The target is a bacterial ribosomal subunit interface protein. The site in question lies mostly along two of its helices, where a tryptophan and a histidine sit among small and polar side chains.

Target sequence: MQVLIHTDHHIEGHEGLVAWATSTVQSALSHQKDHITRVEVHLSDENGAKSGQADKRCVMEARLQGRPPLAATQHADNQHQAITGAADKLTRLIASTLGKADRGKTSADLPLPGGDGAEPAAPGV

The starting design is an 89-residue minibinder that meets this site with two helices of its own.

Starting sequence: SEEEELEEDKEELKELEKLIKGVIEYFKEFKEDFRKKVREFRRTRDRRERRRLRRELRQMRRLIRMMKREIRENIRNYIRLKRKIARQQ

The predicted pose of the binder on its target:
């Protein structure tokens, strides 16, 4: 499973954040790695946001073997929460997609893609 | 082939070592940022700002615990892979 981190030019501390983000994605998707060829992570800072708003965004896309890609998006107050939130949503979306017969029934306690966080992957991004 | 697998494992070991070093360095920097935030909290008198800083400090503590767990897991994986390579040589 290859992990690629893409940052925009507003993100400071690039090398350390990339190492941590890579480690975090690998840990979060470790149980699903045999089904994943690549994960692309896009980190952005929406400078138009005021202080204290959820202006950090993480879009995380998993390229699956023999399946359409899946993606999740998370906005948060900081990059750490954006990354961890997106990884959590993506993990659940992949699990639902791969184990629909057994897993689609067991996720009632957690917010699965119910409107504001998980989406099918957009082509090209 | 067994030779291709060995070379892939050796390359993976190098990449994992680089990752571990990067995560450890980031963790040290994050702990320093945490210490700076604690000092800011101690200087702050406004009750609303103190509540905001307290919430932020709690989040940073959770991240510190997560980074520690990730570092330990990466080191365990490094040791397992190193042992696998040694058995093939």
């Amino acid at each position: 499973m290859q992990v690629l981190i893409h940052t925009d030019h507003h993100i400071e501390g690039h090398e350390g954040l990339v190492a941590w983000a890579t480690s975090t994605v690998q840990s979060a998707l470790s149980h699903q790695k045999d089904h994943i060829t690549r994960v692309e992570v896009h980190l952005s800072d929406e400078n138009g946001a005021k202080s204290g708003q959820a202006d950090k965004r993480c879009v995380m896309e998993a390229r699956l073997q023999g399946r359409p890609p899946l993606a999740a998006t998370q906005h948060a107050d900081n990059q750490h929460q954006a990354i961890t939130g997106a990884a959590d949503k993506l993990t659940r979306l992949i699990a639902s997609t791969l184990g629909k017969a057994d897993r689609g029934k067991t996720s009632a306690d957690l917010p699965l893609p119910g409107g504001d966080g998980a989406e099918p992957a957009a082509p090209g991004v | 082939s067994e030779e291709e697998e060995l070379e892939e494992d050796k390359e993976e070991l190098k990449e994992l070592e680089k990752l571990i070093k990067g995560v450890i360095e980031y963790f040290k920097e994050f702990k320093e940022d945490f210490r700076k935030k604690v000092r800011e909290f101690r200087r702050t008198r406004d009750r609303r700002e103190r509540r905001r800083l307290r919430r932020e400090l709690r989040q940073m503590r959770r991240l510190i615990r997560m980074m520690k767990r990730e570092i330990r897991e990466n080191i365990r994986n490094y040791i397992r892979l190193k042992r696998k390579i040694a058995r093939q040589q």

Every structure and every change in binding described here comes from computation, and none has been checked by experiment.

The first variant, Y26V, is predicted to bind far less strongly than the starting design. Tyr26, on the binder's first helix, lies against the target's Gly16, Leu17, Trp20 and His80 and forms a hydrogen bond with His80, bridging both target helices. Valine has neither the reach nor the hydroxyl for that job, which may be why the variant cannot be placed reliably on the target.

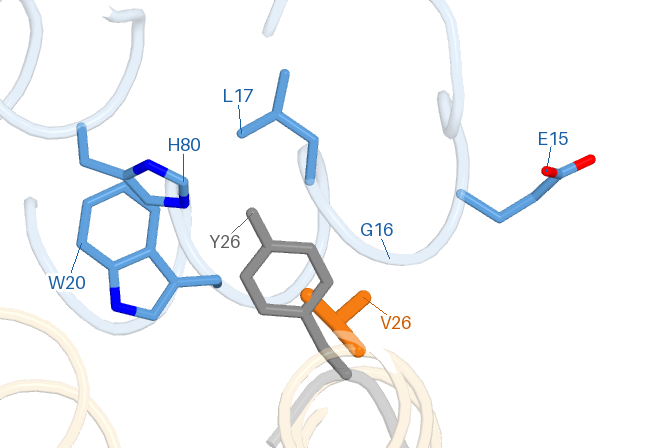
Y26V laid onto the earlier design's pose near target Glu15, Gly16, Leu17, Trp20 and His80, with the old side chain gray, the new one orange and target residues blue. Throughout, dashed lines are the polar contacts of just the one model drawn; some don't hold up in repeat predictions, and the text doesn't count them.

Predicted binding under M67S is severely impaired. Met67, on the binder's second helix, rests against the target's Trp20, and with serine there no dependable binding arrangement emerges. A flexible, nonpolar methionine can mold itself to an aromatic ring, whereas a short, polar serine probably leaves a gap.

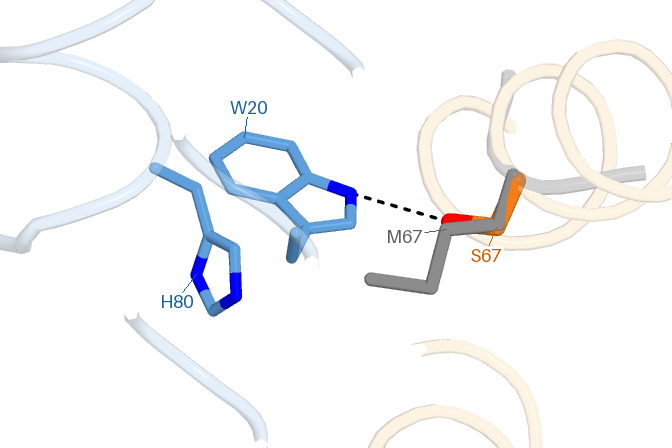
M67S beside target Trp20 and His80.

With Q59R present, the binder's hold is expected to loosen greatly. Gln59, on its second helix, forms a hydrogen bond with the target's Gln81, while the arginine variant has no well-defined position on the target. Arginine is longer, charged and unable to accept a hydrogen bond with its side chain, so it may be a poor stand-in for the amide.

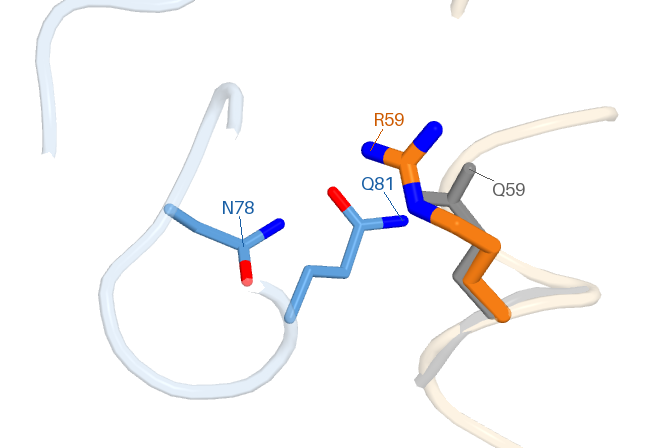
Q59R laid onto the earlier design's pose, with target Asn78 and Gln81.

The E25L variant is computed to bind much more weakly than the starting design. Glu25, on the binder's first helix, has no consistent contact with the target, yet replacing it leaves the whole complex uncertain. The contacts do not explain this. It may mean that the starting prediction is easily upset, a reason for caution in interpreting the other losses.

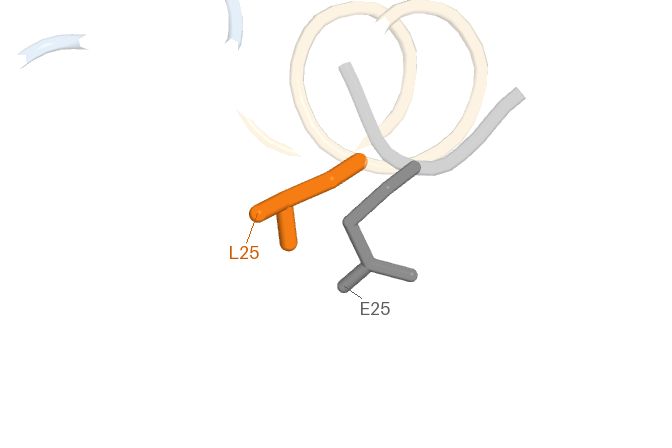
E25L, with no target residue close enough to be drawn.

Under L19Q, modelled binding falls sharply. Leu19, on the binder's first helix, covers the target's Ala19, Thr22 and Ser23, and the glutamine variant finds no convincing fit. These small side chains offer a shallow surface for leucine, and burying a polar amide there could cost more than it returns.

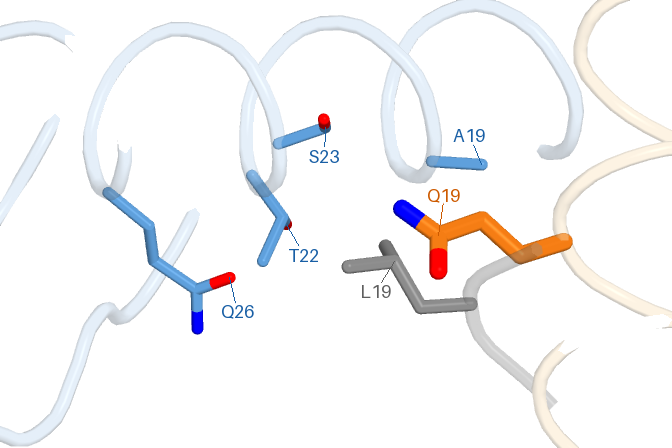
L19Q beside target Ala19, Thr22, Ser23 and Gln26.

Once V23I is in place, the predicted hold becomes far looser. The binder's Val23, one turn along from Leu19, touches the target's Ala19, but with isoleucine the binder's placement is unresolved. The substitution adds only one carbon and keeps the nonpolar character, suggesting that there is little spare room.

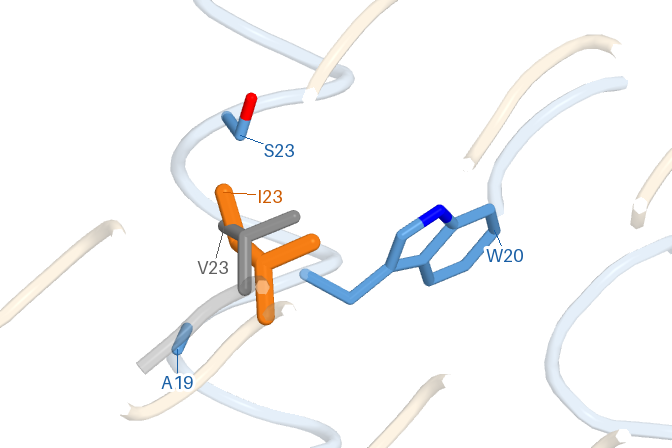
V23I beside target Ala19, Trp20 and Ser23.

The V23Y variant is predicted to bind far less strongly than the starting design. Valine's contact with the target's Ala19 again gives way to an uncertain complex. Tyrosine is much bulkier than isoleucine, so both results fit the idea that this position needs a compact side chain.

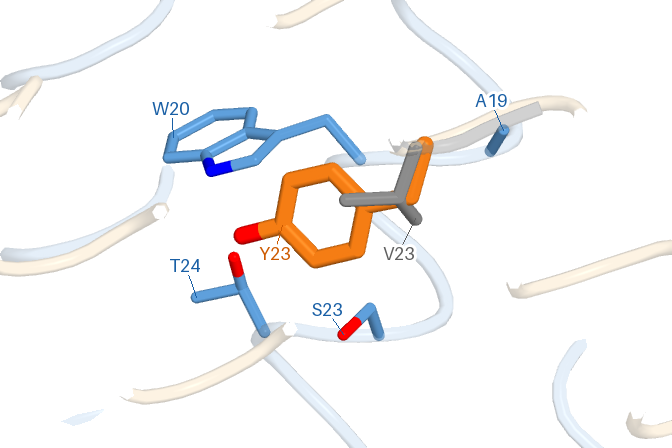
V23Y laid onto the earlier design's pose, with target Ala19, Trp20, Ser23 and Thr24.

Computed binding under L19Y is heavily impaired. Where leucine sat against the target's Ala19, Thr22 and Ser23, tyrosine yields no trustworthy arrangement. It has plenty of nonpolar surface, but its long, rigid shape may not suit the patch.

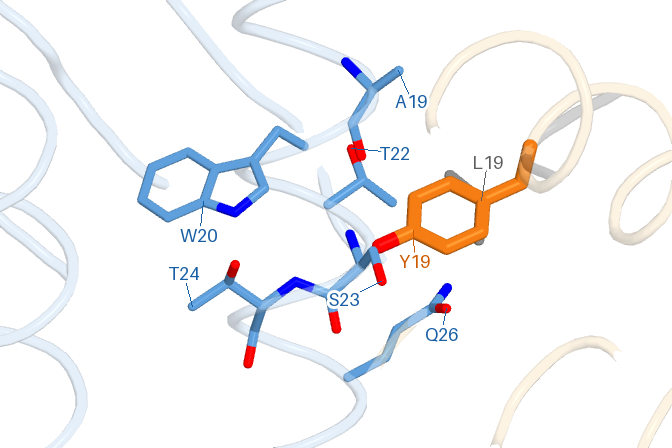
L19Y laid onto the earlier design's pose, with target Ala19, Trp20, Thr22, Ser23, Thr24 and Gln26.

With L19V, the binder's grip is expected to weaken drastically. The variant has no reliable position on the target, perhaps because valine is too short to cover the patch around the target's Thr22. Polar, larger and smaller replacements have now all fared badly, which suggests that leucine's shape and its nonpolar character both matter.

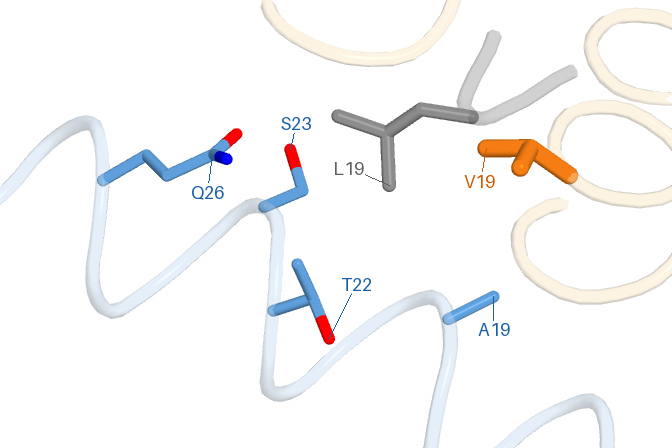
L19V beside target Ala19, Thr22, Ser23 and Gln26.

For F30L, the prediction is much weaker binding than the starting design's. Phe30, on the binder's first helix, leans on the target's His80, and with leucine the complex is poorly defined. Leucine is also hydrophobic, so the loss may reflect the reach and flat face of the aromatic ring.

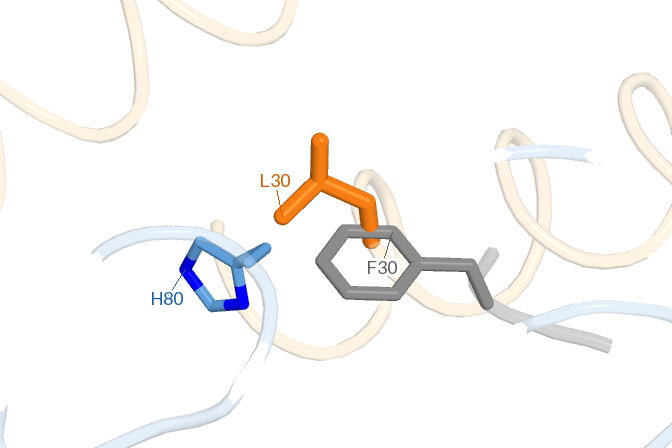
F30L beside target His80.

Under L63K, predicted binding suffers badly. Leu63, on the binder's second helix, also lies against the target's His80, and the lysine variant settles into no clear arrangement. Lysine would bring a charge into a largely nonpolar cluster, where shedding its surrounding water is probably costly.

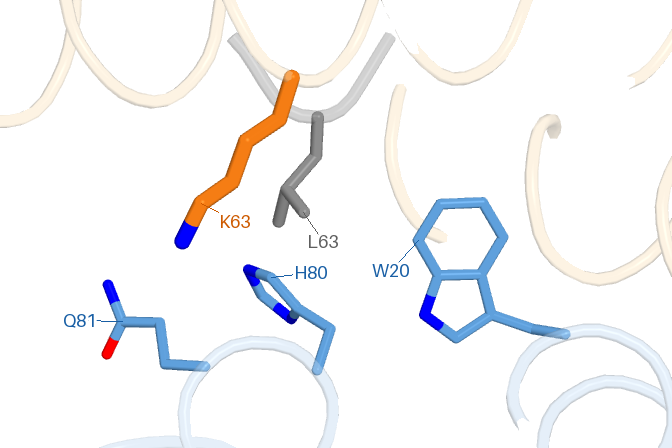
L63K beside target Trp20, His80 and Gln81.

With R52K present, the binder's hold is predicted to tighten. Position 52 is on its second helix, and neither arginine nor lysine makes a lasting contact with the target. The positive charge is retained, and the contacts offer no explanation for the gain. R52K is carried forward, and this variant becomes the best design so far.

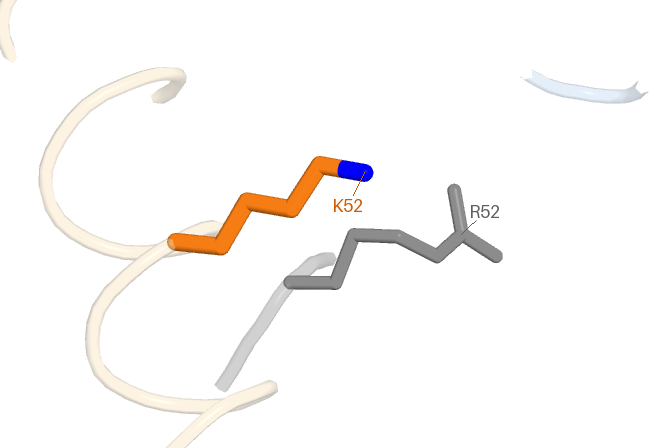
R52K, with no target residue close enough to be drawn.

E25L, now added on top of R52K, is computed to bind far less strongly than the best design so far. Neither glutamate nor leucine at this binder position engages the target consistently, so the cause remains unclear. Trading a charge for a greasy side chain outside the interface may be unfavorable in itself, which would fit both E25L results.

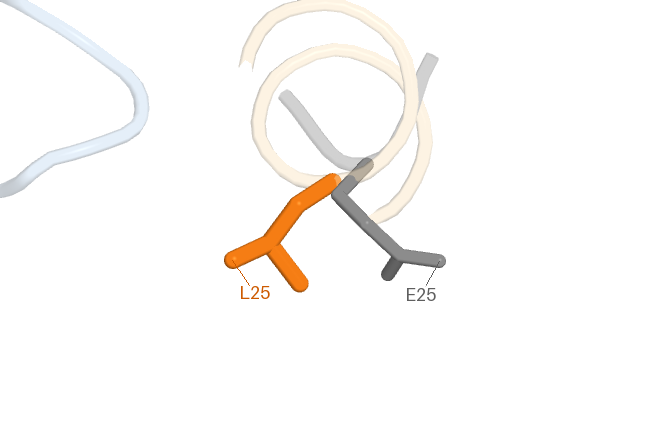
E25L, with no target residue near enough to appear.

Predicted binding under E70Q is greatly improved. In the best design so far, Glu70 on the binder's second helix forms hydrogen bonds with the target's Ser23 and Thr24 and rests against Thr24. Gln70 keeps the bond to Thr24, bonds to the target's Trp20, and lies against Ser23 instead of bonding to it.

Glutamate also bonded to Trp20 in the starting design, so that partner alone is unlikely to explain the gain. More plausibly, a neutral amide is easier to bury among these uncharged residues, and it can donate hydrogen bonds as well as accept them. R52K+E70Q becomes the best design so far.

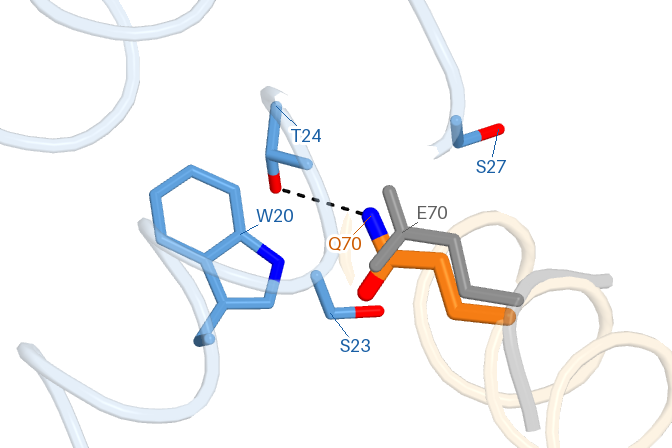
E70Q beside target Trp20, Ser23, Thr24 and Ser27.

With R47G added, the modelled hold stays about the same. Position 47, on the binder's second helix, has no regular contact with the target before or after. Glycine can destabilize a helix, but no clear penalty appears here. The substitution is not kept.

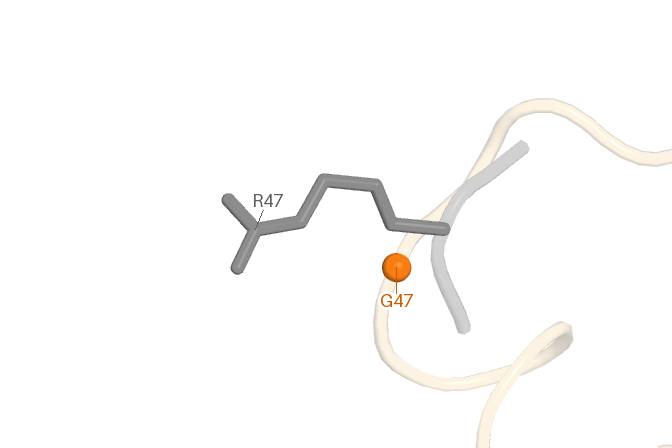
R47G, with no target residue close enough to be drawn.

The V38I variant is predicted to bind about as strongly as the best design so far. Neither side chain at this position on the binder's first helix maintains contact with the target. That probably explains why the extra carbon, so costly at binder position 23, is tolerated here. This substitution is also left behind.

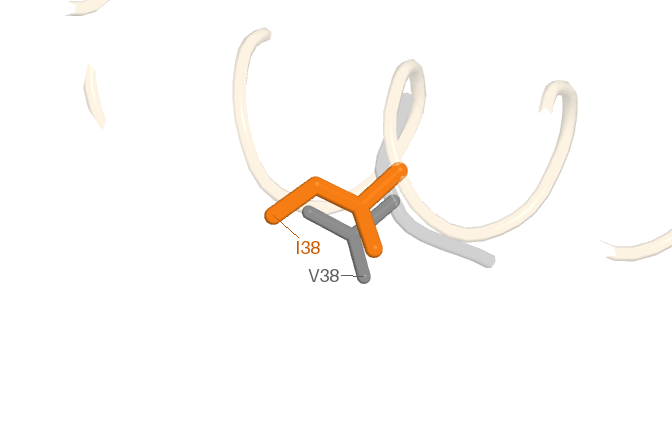
V38I, with no target residue near enough to appear.

Under L63G, computed binding is severely impaired. In the best design so far, the binder's Leu63 nestles against the target's Trp20 and His80, whereas glycine only grazes His80. The binder shifts on the target, its Tyr26 loses the hydrogen bond to His80, and its Glu56 ends up near the target's Asp77, another negative charge. Together with L63K, this suggests that a substantial nonpolar side chain here helps keep the rest of the interface aligned.

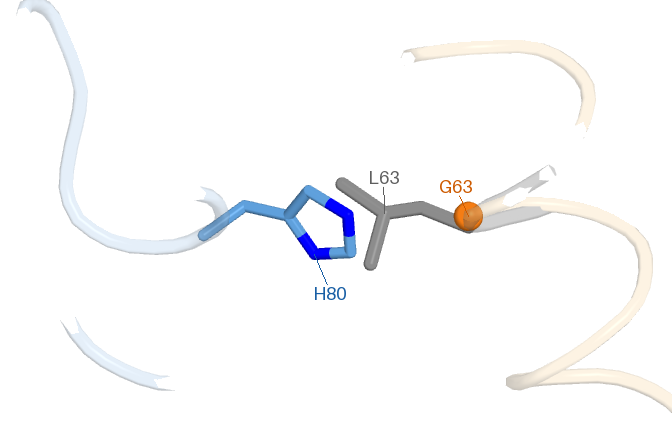
L63G beside target His80, with the old binder laid onto the new pose.

The best design overall is R52K+E70Q. It is predicted to bind far more strongly than the starting design, and its interface is modelled with confidence.

Final sequence: SEEEELEEDKEELKELEKLIKGVIEYFKEFKEDFRKKVREFRRTRDRRERRKLRRELRQMRRLIRMMKRQIRENIRNYIRLKRKIARQQ

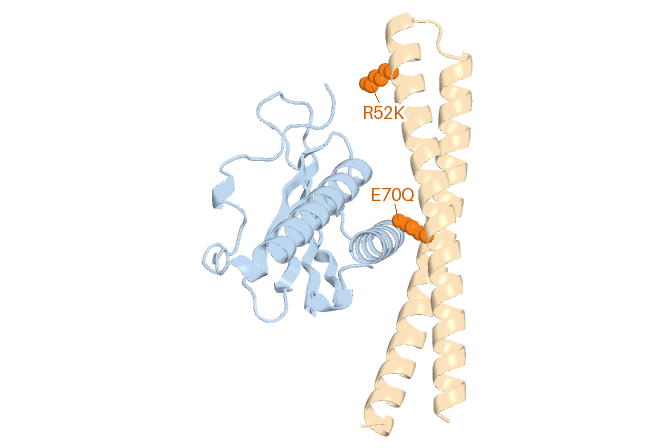
The whole final complex, with the target pale blue, the binder pale orange and the side chains changed by R52K+E70Q shown as orange spheres.

The predictions favor a binder that surrounds the target's Trp20 and His80 with aromatic and nonpolar side chains. On the binder's first helix, that means a tyrosine at 26 to span both rings and hydrogen-bond to His80, with Phe30 alongside. On the second, Leu63 touches both rings, Met67 meets Trp20, and Met66, which was not varied, lies against the target's Trp20 and Thr84. Around the target's Ala19, close matching of size seems to matter, with leucine preferred at binder position 19 and valine at 23.

Along the site's polar edge, the predictions favor neutral glutamine over glutamate at binder position 70, bonding to the target's Trp20 and Thr24. The binder's Glu73 and Asn74 add hydrogen bonds to the target's Ser27 and Ser23, respectively, though neither was varied. Away from the interface, lysine is preferred at binder position 52 and glutamate at 25, for reasons the contacts do not reveal.

The changes to avoid in the binder, according to these predictions, are shrinking the side chains around the target's two rings, putting a charge at 63 or a polar amide at 19, and adding bulk at 19 or 23. Arginine at 59 is also disfavored, although Gln59's hydrogen bond to the target's Gln81 is absent from the final interface.